Biochemist: The target is rubrerythrin from Anaeromonas: MGYTILDILDKLIQVEINIKNVYLEVAKITKFRRVNIVARILSKDKERHIEYYKEIREENSFELEEDIPFDIYDKISFLVNQFKTRIRIENFNTLDELLDYALEYEEMNKALLIDMQGRLLRKKEDNNTVAYKVLLEIIRERQKHISNIQNFIKPKNK

The starting minibinder is: DENESLTKFIGVALQIILSSDDQAARVEMAKEFLESEGIDEVPEDFDDFSDEEIKEYVVEQVQ

Co-folded model of the target and the binder:
């Protein structure tokens, strides 16, 4: 019995489910119409990310069954659990507050993914594994989402 | 400023909506956004709109 990249994908899926549910609850509790609308849009975007991870899992199930050393899996599992404790429902009074929260989540998620990738790279040829390439693509998609959000958070200083 | 805030709101919504790889999903989310803004009807060919056409229509209708 060993741990695989599939187990890591399951953890990432659960993280996305948690943040999707946070955005749904934000939409439910907020008094502010624009926060409600954007939170609902963000929730649907997270549902798409969940579907993307599930498709990767299904399409690569045999290639991603390569065992991960337990000490590496244990460290990754600890980091994911620690990250999940930081995903909390908050009240937002402005759209900017919601966007700052969303950006922080995306940046922390990306940092976690990069840390995972670095821990999984044990040998030089690990860069050629399906597991490494899949994780790299997930990181790239996360960065694209971060860039999209950043376009609307930072006012121009003058 | 109310005009800058509206422009930011529309822009953020569109950026997230148009980030989907599925054209049917982009159209559906754009319709839901328009509905939330009080626009309950779209052109008959809206389902065939490109991303730029969706963006232009949403900006025009919500502003």
């Amino acid at each position: 019995m060993g741990y695989t990249i599939l187990d890591i994908l399951d953890k990432l899926i659960q993280v996305e489910i948690n943040i999707k549910n946070v955005y749904l609850e934000v939409a439910k509790i907020t008094k502010f119409r624009r926060v409600n609308i954007v939170a609902r849009i963000l929730s649907k975007d997270k549902e798409r990310h969940i579907e993307y991870y599930k498709e990767i899992r299904e399409e690569n199930s045999f290639e991603l069954e390569e065992d991960i050393p337990f000490d590496i899996y244990d460290k990754i599992s600890f980091l994911v659990n620690q990250f999940k404790t930081r995903i909390r429902i908050e009240n937002f009074n402005t759209l900017d507050e919601l966007l700052d929260y969303a950006l922080e989540y995306e940046e922390m998620n990306k940092a976690l993914l990069i840390d995972m990738q670095g821990r999984l790279l044990r040998k030089k040829e690990d860069n050629n594994t399906v597991a490494y390439k899949v994780l790299l693509e997930i990181i790239r998609e996360r960065q694209k989402h971060i860039s999209n959000i950043q376009n609307f958070i930072k006012p121009k200083n003058k | 400023d109310e005009n800058e805030s509206l422009t930011k709101f529309i822009g953020v919504a569109l950026q997230i909506i148009l980030s989907s790889d599925d054209q049917a999903a982009r159209v559906e989310m754009a319709k839901e956004f328009l509905e939330s803004e009080g626009i309950d009807e779209v052109p008959e060919d809206f389902d065939d709109f490109s991303d730029e056409e969706i963006k232009e229509y949403v900006v025009e209708q919500v502003q």

Structural biologist: Every structure and binding outcome here comes from computation rather than experiment.

Biochemist: The first step is F9L. In the binder's first helix, F9 rests against the target's R34, I37, V38 and L95. Can you say whether the binder attaches better afterward?

Structural biologist: No, it is predicted to attach far less well, and no reliable bound arrangement emerges. Leucine is hydrophobic too, but probably cannot fill the space of the flat ring. F9 stays.

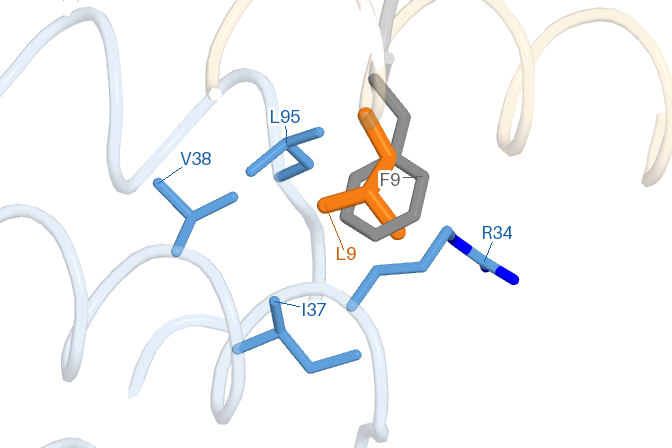
F9L beside the target's R34, I37, V38 and L95, with the old side chain gray, the new one orange and target residues blue. Here and below, any dashes link polar atoms that lie close in one sampled model; only those that persist from model to model count as bonds in the text.

Biochemist: Q15, in the same helix, hydrogen-bonds to the target's N148 and lies against it and F152. Is the Q15V variant predicted to bind more strongly?

Structural biologist: Yes, it appears to bind much more strongly and becomes the parent. Valine gives up the hydrogen bond but keeps F152, and the binder's V12 now reaches the target's V38. A compact nonpolar group may let the helix seat more snugly.

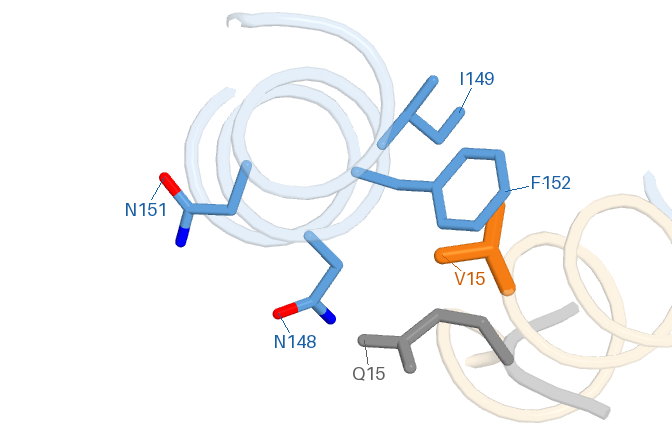
Q15V with the target's N148, I149, N151 and F152.

Biochemist: The neighboring I16 touches the target's I41 and L42. So if I introduce I16T, does binding go down?

Structural biologist: Yes, predicted binding drops sharply, so I16 stays. Threonine meets the target's I41 and D45 but loses L42, and the binder shifts, with V12 and I17 losing hydrophobic contacts. A shorter side chain bearing a hydroxyl probably suits this greasy patch poorly.

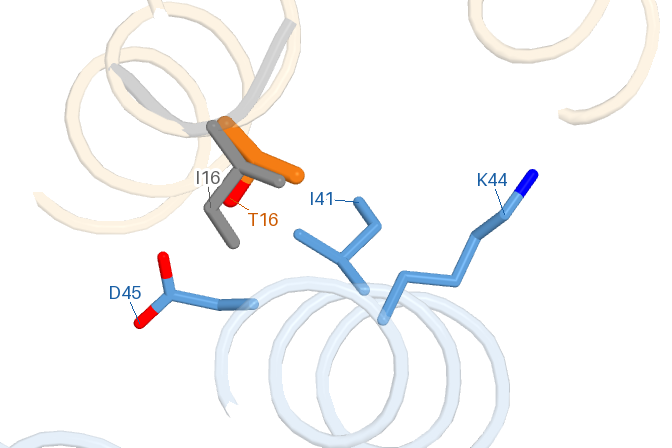
I16T near the target's I41, K44 and D45, with the old binder laid onto the new pose.

Biochemist: Back to the binder's F9, against the target's R34, I37, V38 and L95. True or false: F9W would boost affinity.

Structural biologist: False; predicted affinity falls steeply, and the binder finds no convincing placement. Tryptophan is aromatic, but its double ring is presumably too large here. We keep F9.

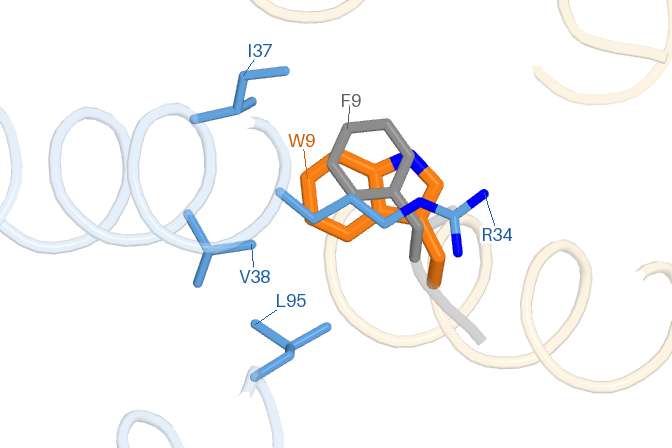
F9W with the target's R34, I37, V38 and L95.

Biochemist: The parent's V15 leans on the target's F152. Should I prioritize V15F when choosing binders to make?

Structural biologist: No, keep valine; predicted binding falls a long way. The ring touches the target's N148, I149 and F152, but the binder's I17 loses the target's I41. Its bulk may prop the helix up, which would fit valine also beating the longer glutamine.

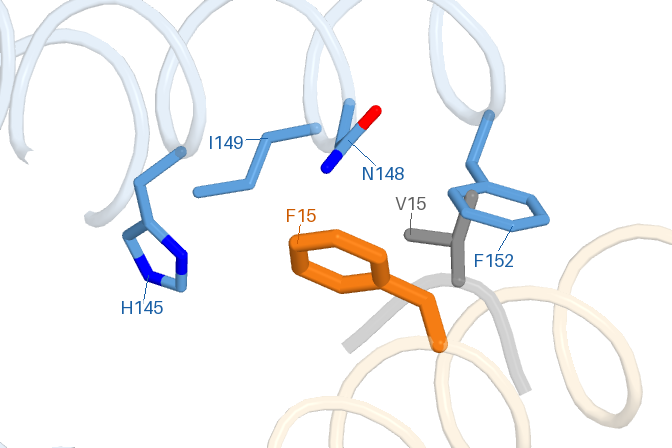
V15F with the target's H145, N148, I149 and F152.

Biochemist: In the binder's second helix, E32 lies against the target's K44 and forms a salt bridge with it. Does E32D make the binder attach better?

Structural biologist: No, it is modelled to attach about as before, and the parent stands. The shorter aspartate only grazes K44, while the binder's E28 takes up a salt bridge with that lysine, possibly compensating.

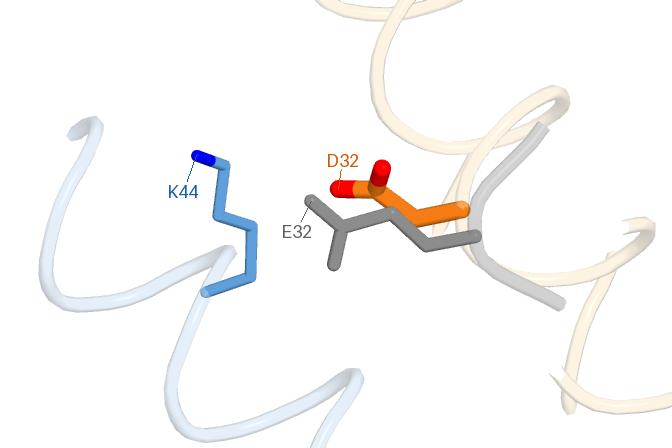
E32D with the target's K44.

Biochemist: D22, in the loop between the binder's helices, just brushes the target's R48. Is the D22F variant predicted to bind more strongly?

Structural biologist: No, it appears comparable, so D22 remains. The ring settles against the target's Y52, but a contact out at the edge seems to add little.

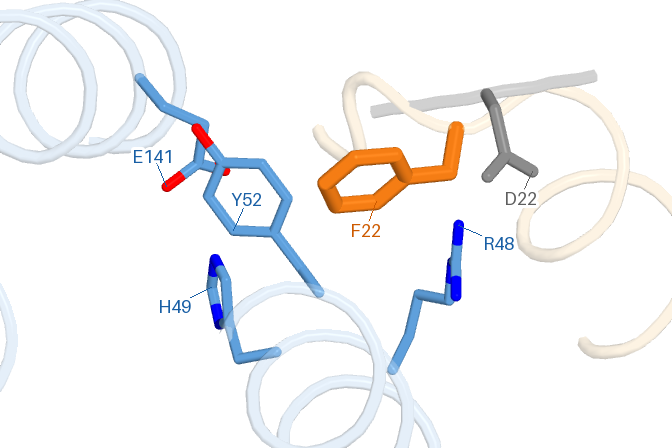
D22F with the target's R48, H49, Y52 and E141.

Biochemist: V12, in the binder's first helix, sits among the target's V38, L99 and F152. If I introduce V12F, does binding go down?

Structural biologist: Yes, it is predicted to drop heavily, and V12 stays. Phenylalanine keeps the target's V38 and L99 and adds L42 and I149, but loses F152, while the binder's I17 comes off the target's I41. The ring probably overfills a space that valine already fits.

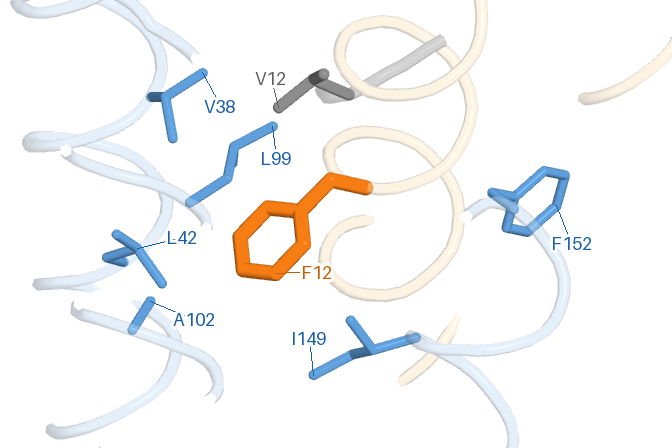
V12F with the target's V38, L42, L99, A102, I149 and F152.

Biochemist: S36, in the binder's second helix, touches the target's I37 and hydrogen-bonds through its backbone to R33. True or false: S36F would boost affinity.

Structural biologist: False; computed affinity stays level, and the parent is unchanged. The ring spreads over the target's I37, R40, I41 and K44, and the binder's M29 reaches R48 on the target. But the backbone bond goes, as does the binder's I17 contact, so gains and losses may cancel.

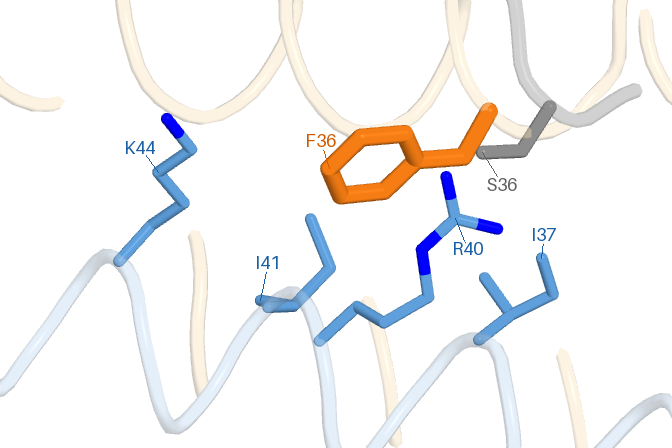
S36F with the target's I37, R40, I41 and K44.

Biochemist: S19, at the end of the binder's first helix, makes a backbone hydrogen bond to the target's H145. Should I prioritize S19N?

Structural biologist: Yes, predicted binding rises, and this becomes the parent. Asparagine keeps that bond, adds hydrogen bonds to the target's H145 backbone and N148, and nestles against both residues. Its amide, which can donate and accept, likely suits this polar rim. The binder's D21 also no longer sits close to the target's like-charged E141.

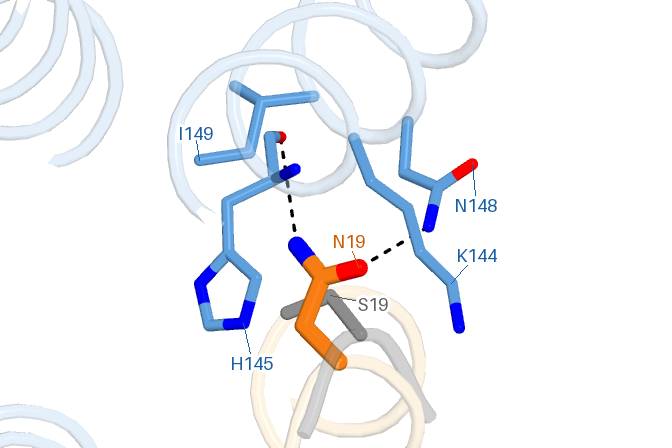
S19N with the target's K144, H145, N148 and I149.

Biochemist: The binder's loop residue S20 only skims the target's D45 and R48. Can you say whether S20P attaches better?

Structural biologist: No, it is predicted to attach far less well, with no dependable docked structure. Proline restricts the backbone and removes its amide hydrogen, which may distort the turn beside the binder's N19. S20 stays.

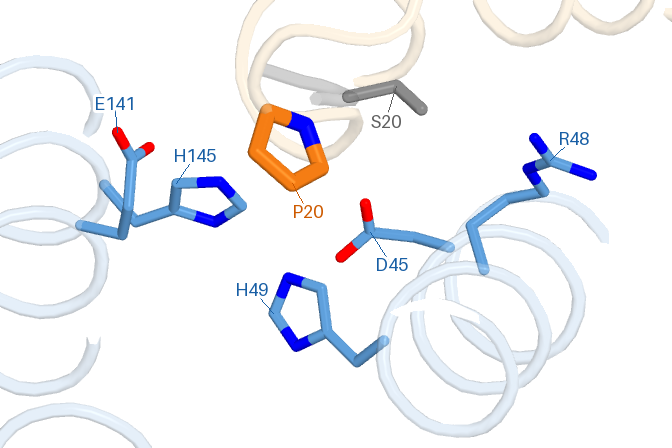
S20P near the target's D45, R48, H49, E141 and H145, with the variant laid onto the earlier design's pose.

Biochemist: S5, just before the binder's first helix, has only glancing contact with the target's R34. Is the S5E variant predicted to bind more strongly?

Structural biologist: No, it appears to bind more weakly, so serine stays. Glutamate still hardly meets R34, which pairs with the binder's E2 instead. Farther off, the binder's N19 swaps its backbone bond to the target's H145 for a side-chain one, and the binder's D21 again nears the target's E141. That repulsion might contribute, but the local contacts don't explain the loss.

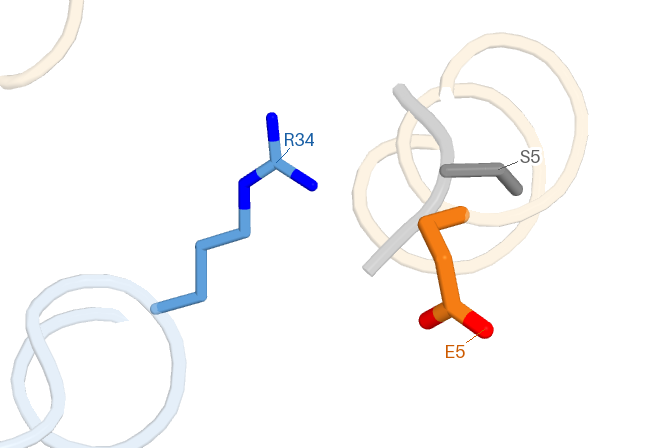
S5E with the target's R34.

Biochemist: In this parent, I16 contacts the target's I41, L42 and D45. So with I16M, does binding go down?

Structural biologist: Yes, predicted binding drops steeply, and the complex has no trustworthy arrangement. Methionine is nonpolar but longer, unbranched and flexible. Taken with threonine, this suggests the site needs both isoleucine's shape and its hydrophobicity. I16 is kept.

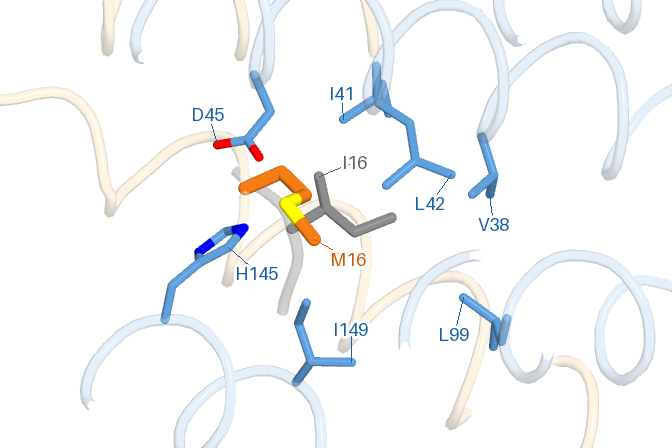
I16M with the target's V38, I41, L42, D45, L99, H145 and I149.

Biochemist: Returning to the binder's S20, lightly touching the target's D45 and R48, true or false: S20Y would boost affinity.

Structural biologist: False; modelled affinity goes far down, and we keep S20. Tyrosine lies against the target's R48 and hydrogen-bonds to the K44 backbone, but the binder shifts. Its I17 loses the target's I41, and its N19 loses the bonds to the target's H145. Like proline, a bulky ring seems to upset a turn that a small residue suits.

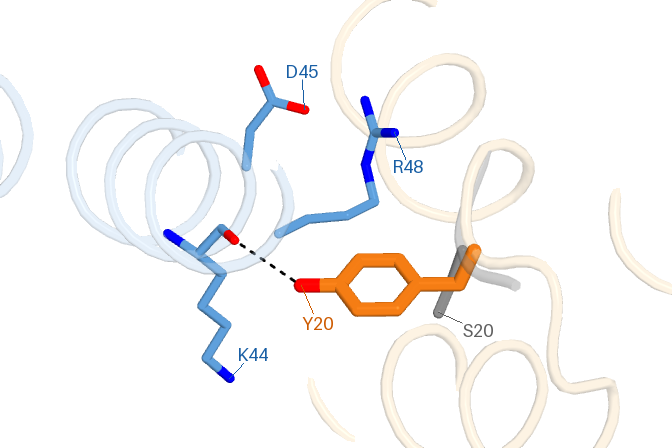
S20Y near the target's K44, D45 and R48, with the old binder laid onto the new pose.

Biochemist: In the parent carrying N19, E32 still forms its salt bridge with the target's K44. Should I prioritize E32D here?

Structural biologist: There is no particular reason to; predicted binding is unchanged, and E32 stays. This time aspartate makes the salt bridge itself, so either acid appears to serve.

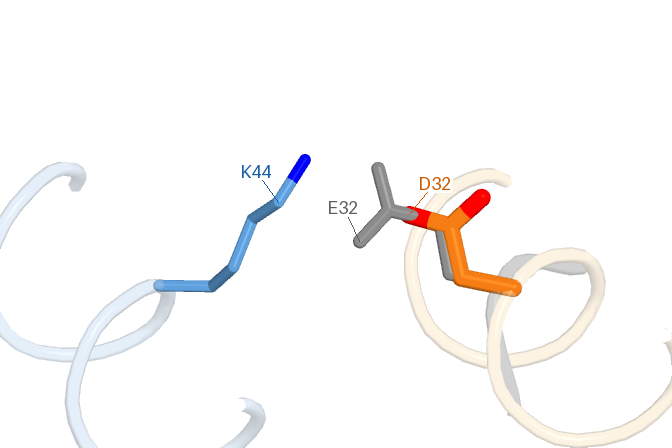
E32D with the target's K44.

Biochemist: N3, near the binder's amino terminus, has no lasting contact with the target. Does the binder attach better after N3Q?

Structural biologist: No, it is expected to attach about as before, so the parent stands. Glutamine finds no stable partner either, as one might expect of a similar residue away from the interface. The binder's D22 settles against the target's R48, without evident benefit.

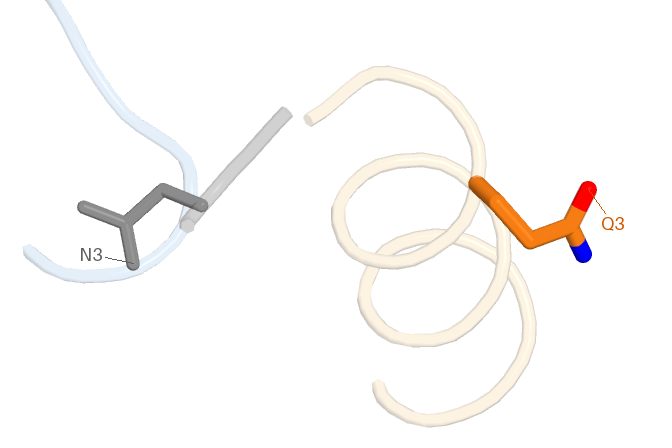
N3Q with the old binder laid onto the new pose and no target residue close enough to draw.

Biochemist: The binder's F9 still lies against the target's R34, I37, V38 and L95. Is the F9H variant predicted to bind more strongly?

Structural biologist: No, it appears to bind much more weakly, with no credible binding position. Histidine is flat, but smaller and polar. Together with leucine and tryptophan, it suggests a need for a nonpolar ring of just phenylalanine's size. F9 remains.

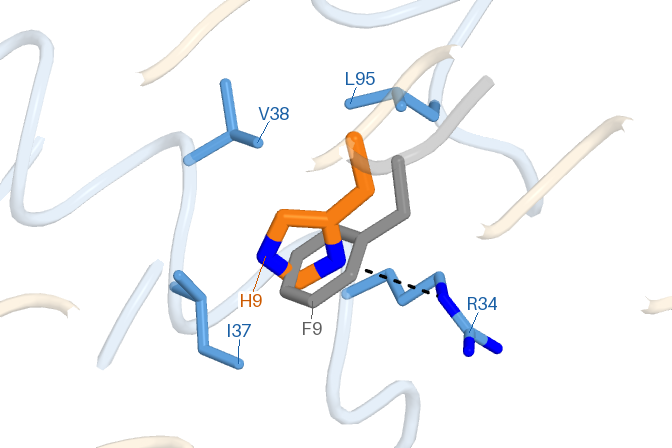
F9H with the target's R34, I37, V38 and L95.

Biochemist: L6, early in the binder's first helix, scarcely reaches the target's R34. If I introduce L6I, does binding go down?

Structural biologist: No, it holds steady in the prediction, and L6 stays. Isoleucine makes the same faint contact, so the change in branching probably matters little here.

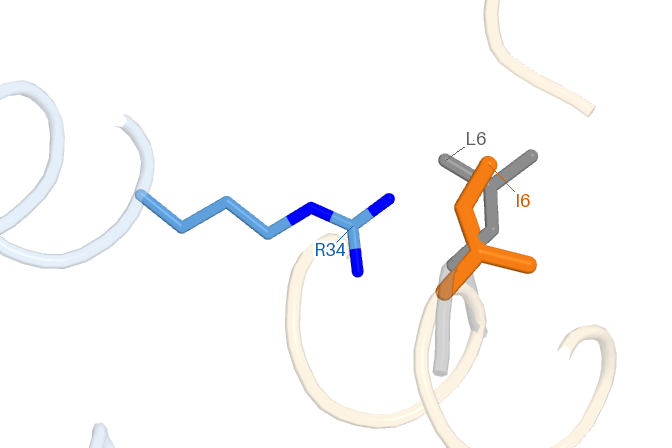
L6I with the target's R34.

Biochemist: Which design comes out best overall?

Structural biologist: The one carrying Q15V and S19N, which has a confidently modelled interface and is predicted to bind far better than the start: DENESLTKFIGVALVIILNSDDQAARVEMAKEFLESEGIDEVPEDFDDFSDEEIKEYVVEQVQ

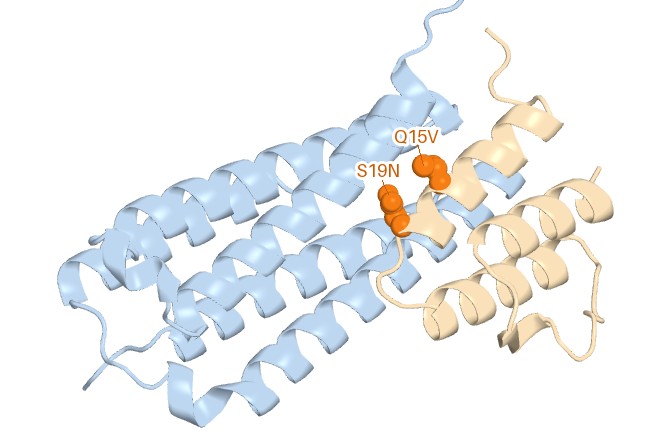
The whole final complex, with the target pale blue, the binder pale orange and side chains that differ from the start as orange spheres.

Biochemist: So what does this target want from a binder?

Structural biologist: The predictions favor a closely fitted hydrophobic face on the binder's first helix. That means phenylalanine at 9 against the target's R34, I37, V38 and L95, valine at 12 among V38, L99 and F152, valine at 15 beside F152, and isoleucine at 16 on I41 and L42. At the polar rim, they favor asparagine at binder position 19, bonding to the target's H145 and N148.

Around that core, the binder's I17, M29 and F33 cover the target's I41, and salt bridges join binder K8, D22, E32 and E37 to target D96, R48, K44 and R33, respectively. Either acid serves at binder position 32, and the replacements tried at 3, 6, 22 and 36 make little predicted difference.

The predictions argue against large rings at binder positions 12 and 15, the substitutes tried at 9 and 16, proline or tyrosine in place of the small serine at 20, and glutamate at 5. Touching more of the target brings no predicted benefit when it unsettles the existing fit.